# Side-chain swaps in a minibinder against a DUF192 domain-containing protein

The surface covered by the binder, on a DUF192 domain-containing protein from Phaeodactylibacter, consisted mostly of loops, with a short stretch of helix alongside. It offered exposed backbone, methionines and aromatic rings, interspersed with charged side chains.

Target sequence: MAILALPVVGGLIYMSMPKSTPKASGPQFTKQGTLTFYAEQGDQAISTIDIEIKADDMGRAEGMMWRKSMEDNQGMLFIMERAEPQSFWMRNTYIPLDIIFISEEQRILNIRKNAQPQTLSPQTSQGDAKYVLEVIGGLSDKLGVKPGDRVEFERQ

Starting sequence of the 90-residue minibinder: MRQLYEAARKAVQNGGVIADVMFQGVPVRLDIELKDLGRGAYRLRIRMENLNTGKVEEFAIFVLLSDDEEENIDILFEVLRSALEEFLAQ

Here is the predicted structure of the unmutated complex.
Amino acid sequence: MAILALPVVGGLIYMSMPKSTPKASGPQFTKQGTLTFYAEQGDQAISTIDIEIKADDMGRAEGMMWRKSMEDNQGMLFIMERAEPQSFWMRNTYIPLDIIFISEEQRILNIRKNAQPQTLSPQTSQGDAKYVLEVIGGLSDKLGVKPGDRVEFERQ
Amino acid sequence: MRQLYEAARKAVQNGGVIADVMFQGVPVRLDIELKDLGRGAYRLRIRMENLNTGKVEEFAIFVLLSDDEEENIDILFEVLRSALEEFLAQ
Repeated sequence: MAILALPVVGGLIYMSMPKSTPKASGPQFTKQGTLTFYAEQGDQAISTIDIEIKADDMGRAEGMMWRKSMEDNQGMLFIMERAEPQSFWMRNTYIPLDIIFISEEQRILNIRKNAQPQTLSPQTSQGDAKYVLEVIGGLSDKLGVKPGDRVEFERQ
Repeated sequence: MRQLYEAARKAVQNGGVIADVMFQGVPVRLDIELKDLGRGAYRLRIRMENLNTGKVEEFAIFVLLSDDEEENIDILFEVLRSALEEFLAQ
């Protein structure tokens, strides 16, 4: 029945500190492995990051939702059940992300750079992705990572 | 936009729908499947066909839905609207 658009009470006069940093809200990063970017040709490593891994239906559905931060040496690796076109969105996601779509052969298909928080537009792979890697927005440019480059990862 | 919202409603209520909608002056056939994965997680598959050109795009996305049907319909409507905007912009 009634649609109740409860107003958000803004402008509380009392100048309380926000809850302190020790109580970080939202899910916390858990290192479950590492991932290394390599240039398309050769064996030169570009960079290695820590990864959290989502390989089940619930983990894939939640993804980076409600996370308040991610360091530029961290990422979330989604392992899909099969290589196929994959789509991801930024629903309930508070930080900008680069969404890196990766083939079963572990080559980068495309990168949706700086996907903006809270947008529902699907971000879709250009080709059959088996893996999707989310990192802080801007990181792929900072590292010079681009389509055609390779990744290798190790689960810990 | 009424046609699109109704397609979203049917997809949520029935776990899917096949519907033709007029979007930005273009007739588009939507084929939507909403597969329950348990615990509020779903796999949403959407196929869009531009009936003027025959162009087809299909994608799938993991979604979290709640027990609030109206909220779920609104979420799906926004996904469909965004996907159609991108589809027809190509």

All structures, and all judgments of whether a swap strengthened, weakened or preserved binding, were computed rather than measured. Each round made one swap in the current lead, the best design up to that point, which was initially the starting design.

## Strand 4 and helix 2

Under L64Y, binding to the target was predicted to be worse. Binder L64, on strand 4, had nestled against target M58, A61 and M65 and made a backbone hydrogen bond to target R91. The tyrosine variant could not be placed reliably on the target, perhaps because its ring was too bulky for the site.

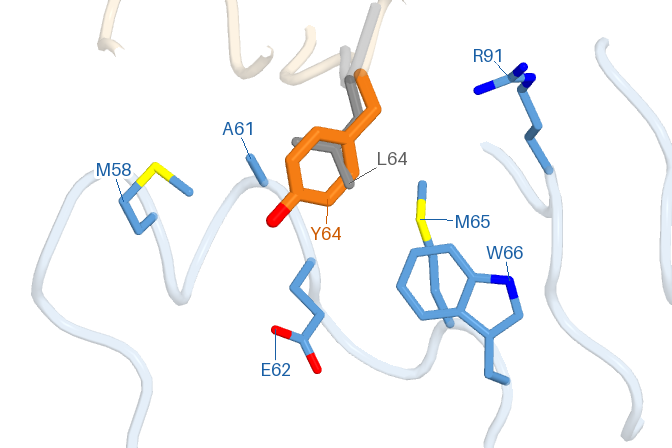
L64Y, with the old side chain in gray, the new one in orange, and target residues including M58, A61, M65 and R91 in blue. Dashes in these pictures mark polar contacts in a single prediction; the description keeps to bonds found in a majority of the models.

When E86L was assessed, the modelled binder performed like the current lead. Binder residue 86, on helix 2, only grazed target P122, whether as glutamate or as leucine. A hydrophobic side chain apparently found little to bury there, and the swap was not kept.

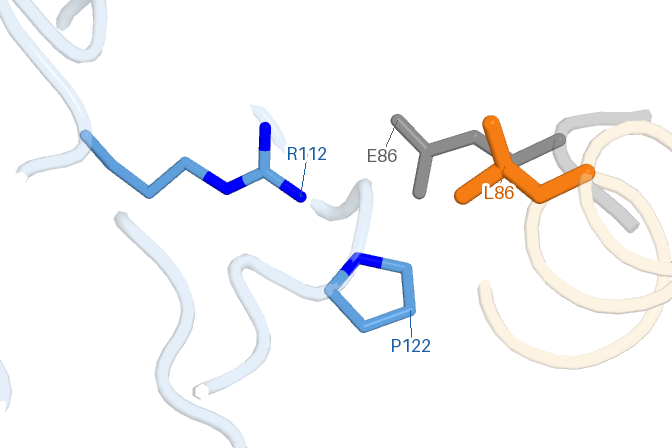
E86L, with target R112 and P122.

Variant A89E showed essentially no change in predicted affinity. Neither side chain at this helix 2 position kept a steady contact with the target. Elsewhere, binder L64 lost its packing against target M65, at no evident cost. The lead stayed as it was.

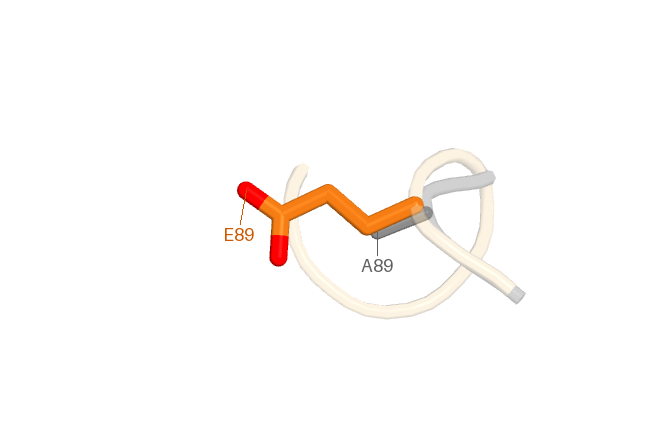
A89E, with no target residue near enough to be drawn.

The binder with A60N was predicted to underperform the current lead. Binder A60 had joined strand 4 to target S87 through a hydrogen bond between the two backbones, and the variant had no dependable binding mode. Such pairing brings chains close together, which may have left little room for asparagine.

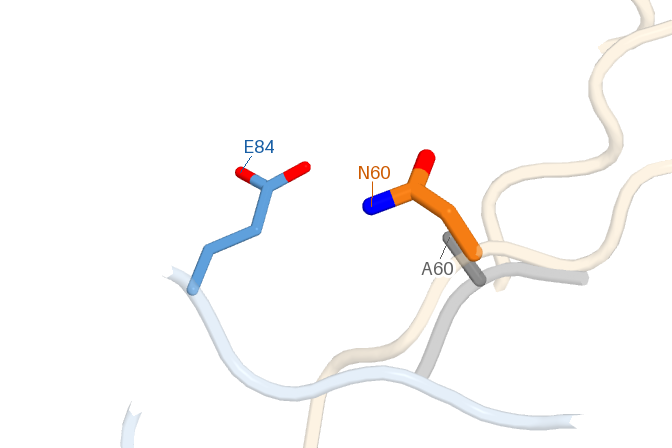
A60N, with target E84.

After F62D, the modelled interface was far less stable. The ring of binder F62 had rested against target R60, A61 and M80, whereas the aspartate variant yielded no convincing complex. The swap probably removed useful packing while pushing a charge, which is costly to take out of water, into a partly nonpolar site.

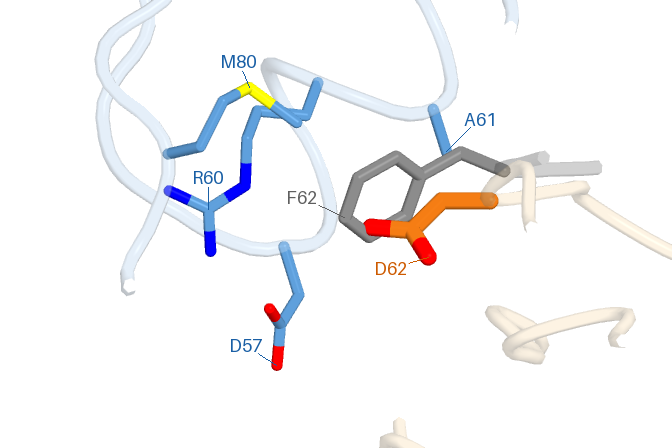
F62D laid onto the earlier design's pose, with target D57, R60, A61 and M80.

## Across strands 2, 3 and 4

With R43T, the binder was predicted to grip the target far less well. Binder R43, on strand 3, had formed a salt bridge with target E84 and a hydrogen bond to target Q86. The variant's position was uncertain, but short, neutral threonine presumably lacked the reach and charge to replace these contacts.

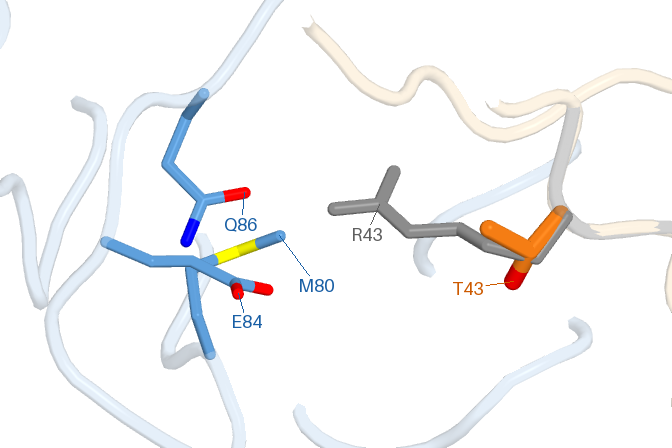
R43T laid onto the earlier design's pose, with target M80, E84 and Q86.

Under L64E, computed binding was worse. The packing of binder L64 against target M58, A61 and M65 gave way to a poorly defined complex. Glutamate is near leucine in size, so the likely trouble was a carboxylate facing nonpolar side chains.

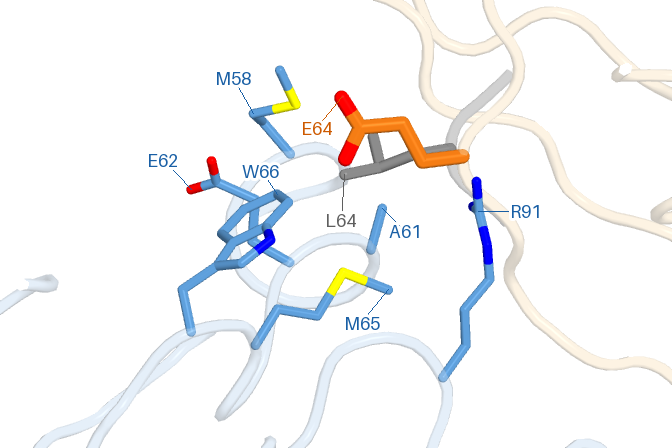
L64E laid onto the earlier design's pose, with target M58, A61, E62 and M65.

On assessment, L37N fell far short of the current lead in predicted binding. Binder L37, on strand 2, had leaned on target D57, and the variant could not be positioned with confidence. That modest contact did not readily explain so large a loss.

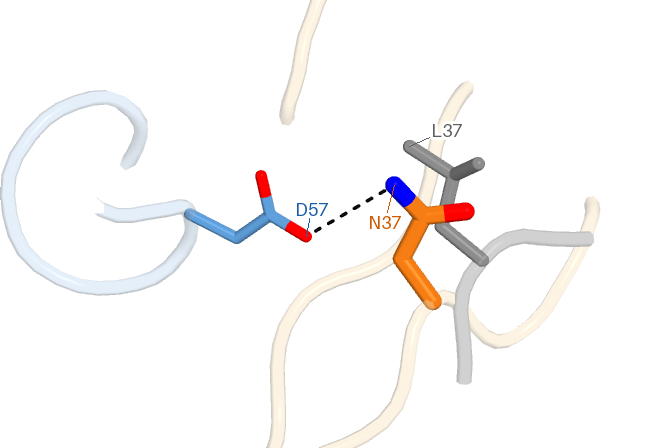
L37N, with target D57.

Variant L37H brought a large loss in predicted affinity. No trustworthy complex emerged to show whether histidine could take over the contact with target D57. Since two differently shaped polar residues had both fared badly, leucine's hydrophobicity may have mattered, at the interface or within the binder's own fold.

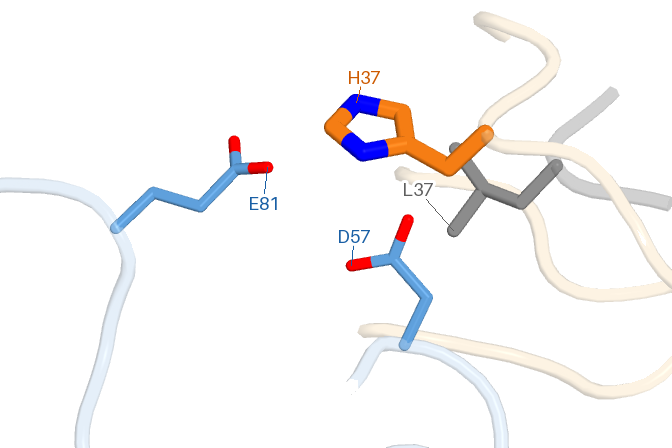
L37H, with target D57 and E81.

The binder with R43Q underperformed the current lead in the predictions. Glutamine can donate hydrogen bonds, as arginine had to target Q86, but cannot form the salt bridge to target E84, and the bound arrangement was unresolved. The loss was milder than with threonine, possibly because glutamine retained more of arginine's reach.

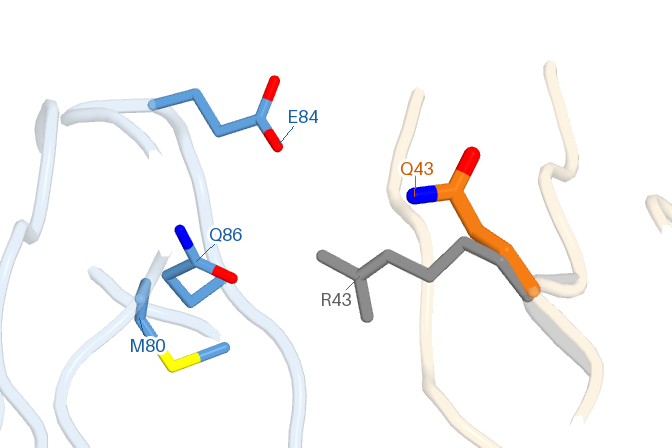
R43Q laid onto the earlier design's pose, with target M80, E84 and Q86.

The interface after R45E was predicted to be less stable. Binder R45, on strand 3, had sat near the like charge of target R82 while forming a salt bridge with target E84. The variant found no clear placement. Reversing the charge probably cost more beside target E84 than it could gain beside target R82.

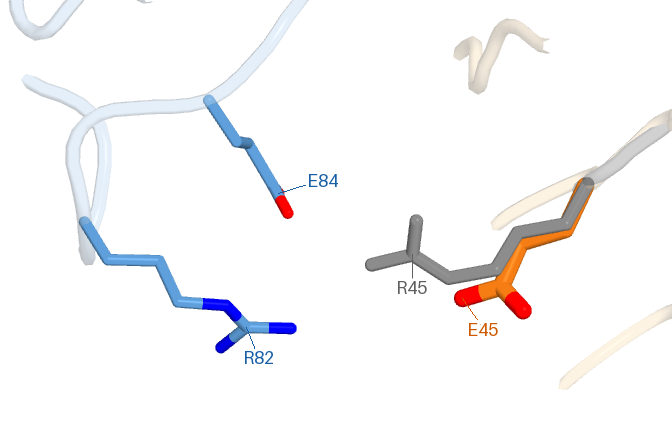
R45E laid onto the earlier design's pose, with target R82 and E84.

With L64K, the binder's modelled grip was weaker. Leucine had covered target M58, A61 and M65, and lysine gave no reliable complex. Both charges and a large polar aromatic had now lost ground here, suggesting a preference for a medium-sized nonpolar side chain. The starting design remained the lead.

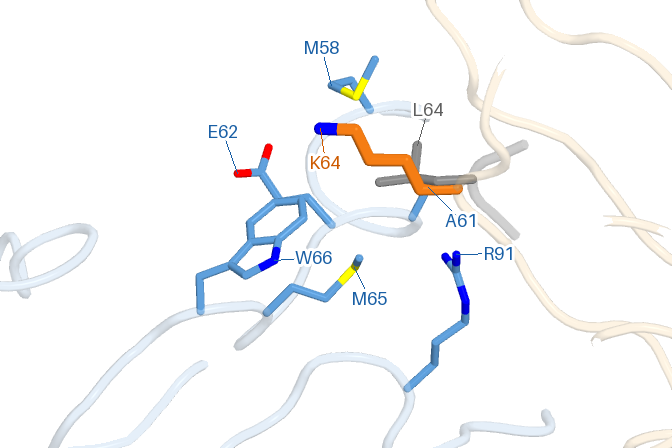
L64K, with target M58, A61, E62, M65, W66 and R91.

## Around the paired backbones

Under E58S, predicted binding was far better, and the variant became the current lead. Binder E58, on strand 4, had made no lasting target contact, and serine merely brushed target P85. Elsewhere, however, binder A60 gained a backbone-to-backbone hydrogen bond with target P85, and binder V79 came to rest against target P122. Removing a long, acidic side chain may have let the strand settle closer to the target loop.

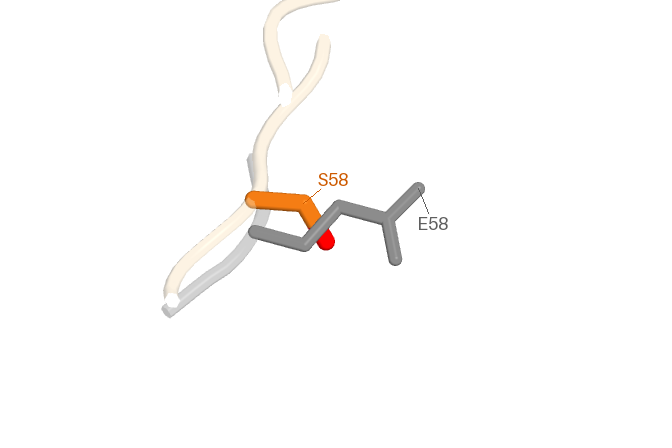
E58S, with no target residue near enough to be drawn.

When I75V was assessed, the modelled binder underperformed the current lead and was set aside. Valine on helix 2 still touched target W89 and R91, as isoleucine had, but binder A60 lost its backbone hydrogen bond to target P85. The smaller side chain may have filled the space less well and shifted how the binder sat.

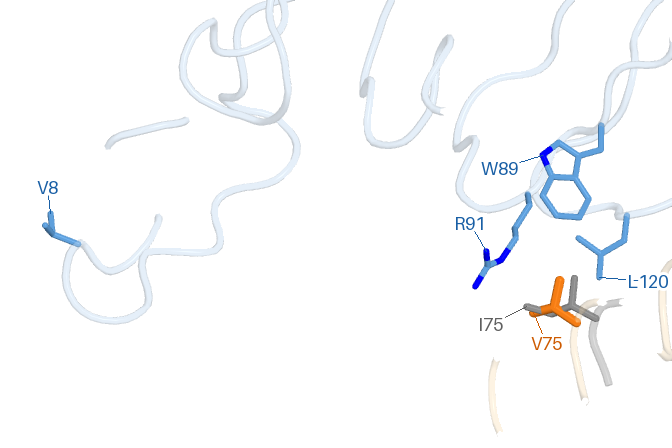
I75V, with target V8, W89, R91 and L120.

Variant F62P gave a gain in predicted affinity and was carried forward with E58S. Phenylalanine had contacted target R60, A61 and M80; proline lay against target R60 and F88. Binder A41 also gained packing against target M58, while binder R43 lost its links to target E84 and Q86. Proline often disrupts strands because it lacks a backbone NH, but an edge strand can tolerate it. Here its compact, rigid ring may have improved the fit enough to outweigh the lost contacts.

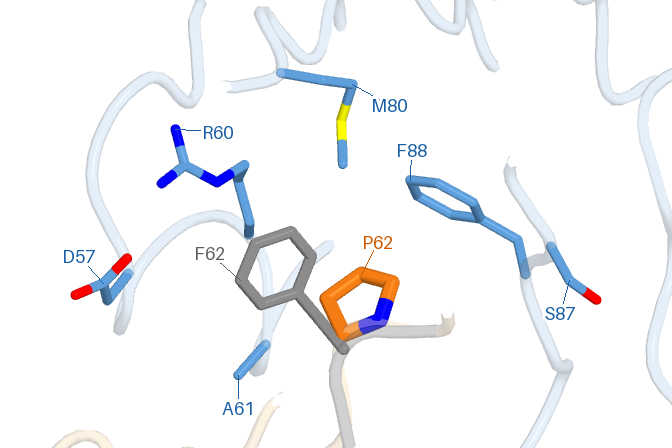
F62P, with target R60, A61, M80 and F88.

The binder with I61M was predicted to outbind the current lead, and replaced it. In the preceding lead, binder I61 had touched target S87 and P122. Methionine kept both and also reached target W89, while binder A60 gained packing against target E84. The longer, unbranched side chain probably adapted better to the tryptophan's surface.

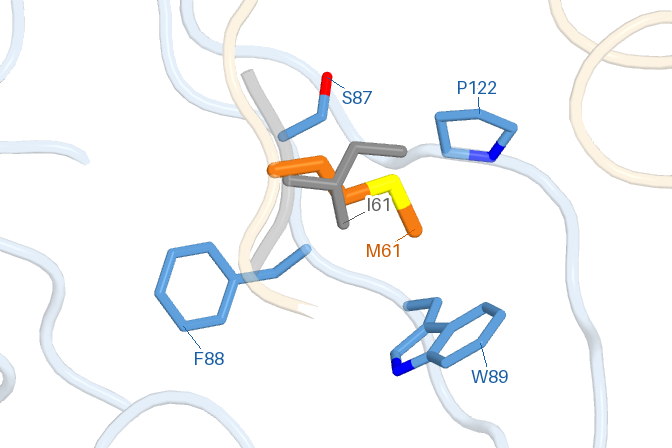
I61M, with target S87, F88, W89 and P122.

After P62Q, the computed interface was less stable, so proline was retained. In the current lead, binder P62 met target R60, M80 and F88. Glutamine kept only the contact with target R60, and binder M61 lost touch with target P122. A flexible polar side chain seemed a poor substitute for the nonpolar ring.

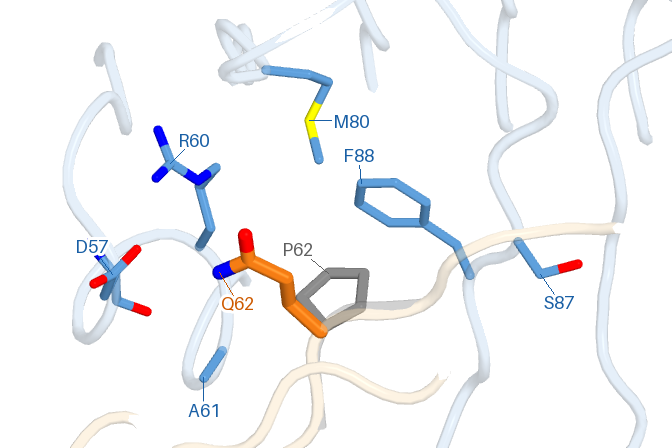
P62Q, with target R60, M80 and F88.

With M61K, the binder was expected to hold the target far more weakly, and the swap was dropped. Binder M61 had lain against target S87, W89 and P122, whereas the lysine variant had no well-defined placement. The two side chains are similar in length, so burial of a charge was the likely penalty.

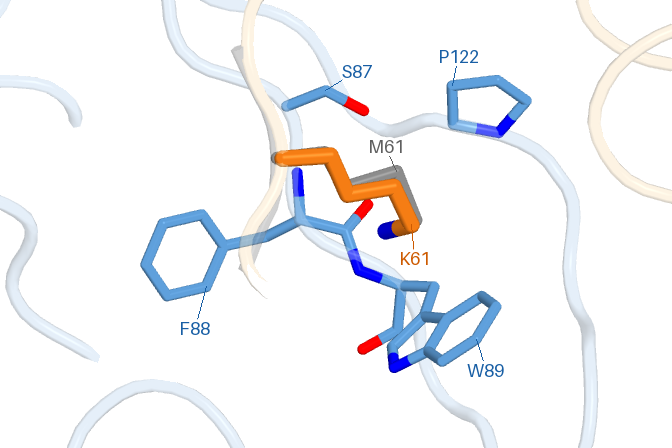
M61K, with target S87, F88, W89 and P122.

## The interface as a whole

The best design overall carried E58S, I61M and F62P. Its predicted binding was far better than that of the starting design, and its interface was modelled with confidence.

Final sequence: MRQLYEAARKAVQNGGVIADVMFQGVPVRLDIELKDLGRGAYRLRIRMENLNTGKVESFAMPVLLSDDEEENIDILFEVLRSALEEFLAQ

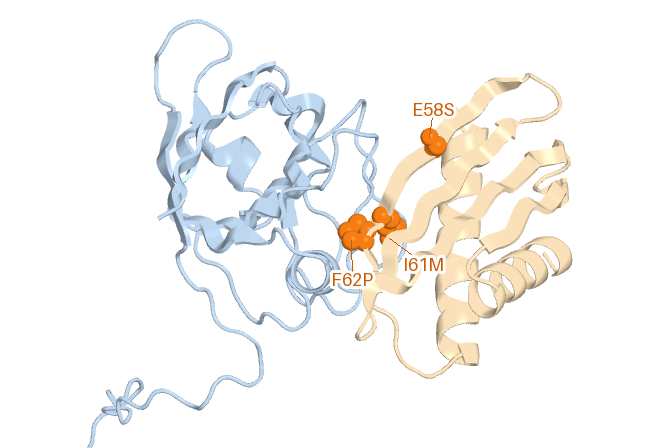
The whole final complex, with the target in pale blue, the binder in pale orange and the side chains that differ from the start as orange spheres.

The predictions favored a binder whose strand 4 paired with the backbone of target P85 and S87, using a small alanine at binder position 60 and a short, neutral serine at 58. Along the same binder strand they favored nonpolar side chains: methionine at 61 against target W89 and P122, proline at 62 against target R60, M80 and F88, and leucine at 64 against target M58, A61, M65 and W66. Binder V63, I75 and V79 also gathered around target W89. Of these only position 75 was varied, and isoleucine did better than valine.

Around this core, the predictions preferred leucine at binder position 37 and arginine at binder position 45, the latter bridging to target E84. Arginine was also preferred at binder position 43 in the starting design, although its contacts were absent from the final complex. Binder positions 86 and 89 tolerated the swaps tried in the starting design, but binder E86 formed a salt bridge with target R112 in the final one, so its tolerance may not carry over.

The changes to avoid, according to the predictions, were the charged residues tried at binder positions 61, 62 and 64, polar replacements at 37, 60 and 62, a bulky tyrosine at 64, and charge reversal at 45.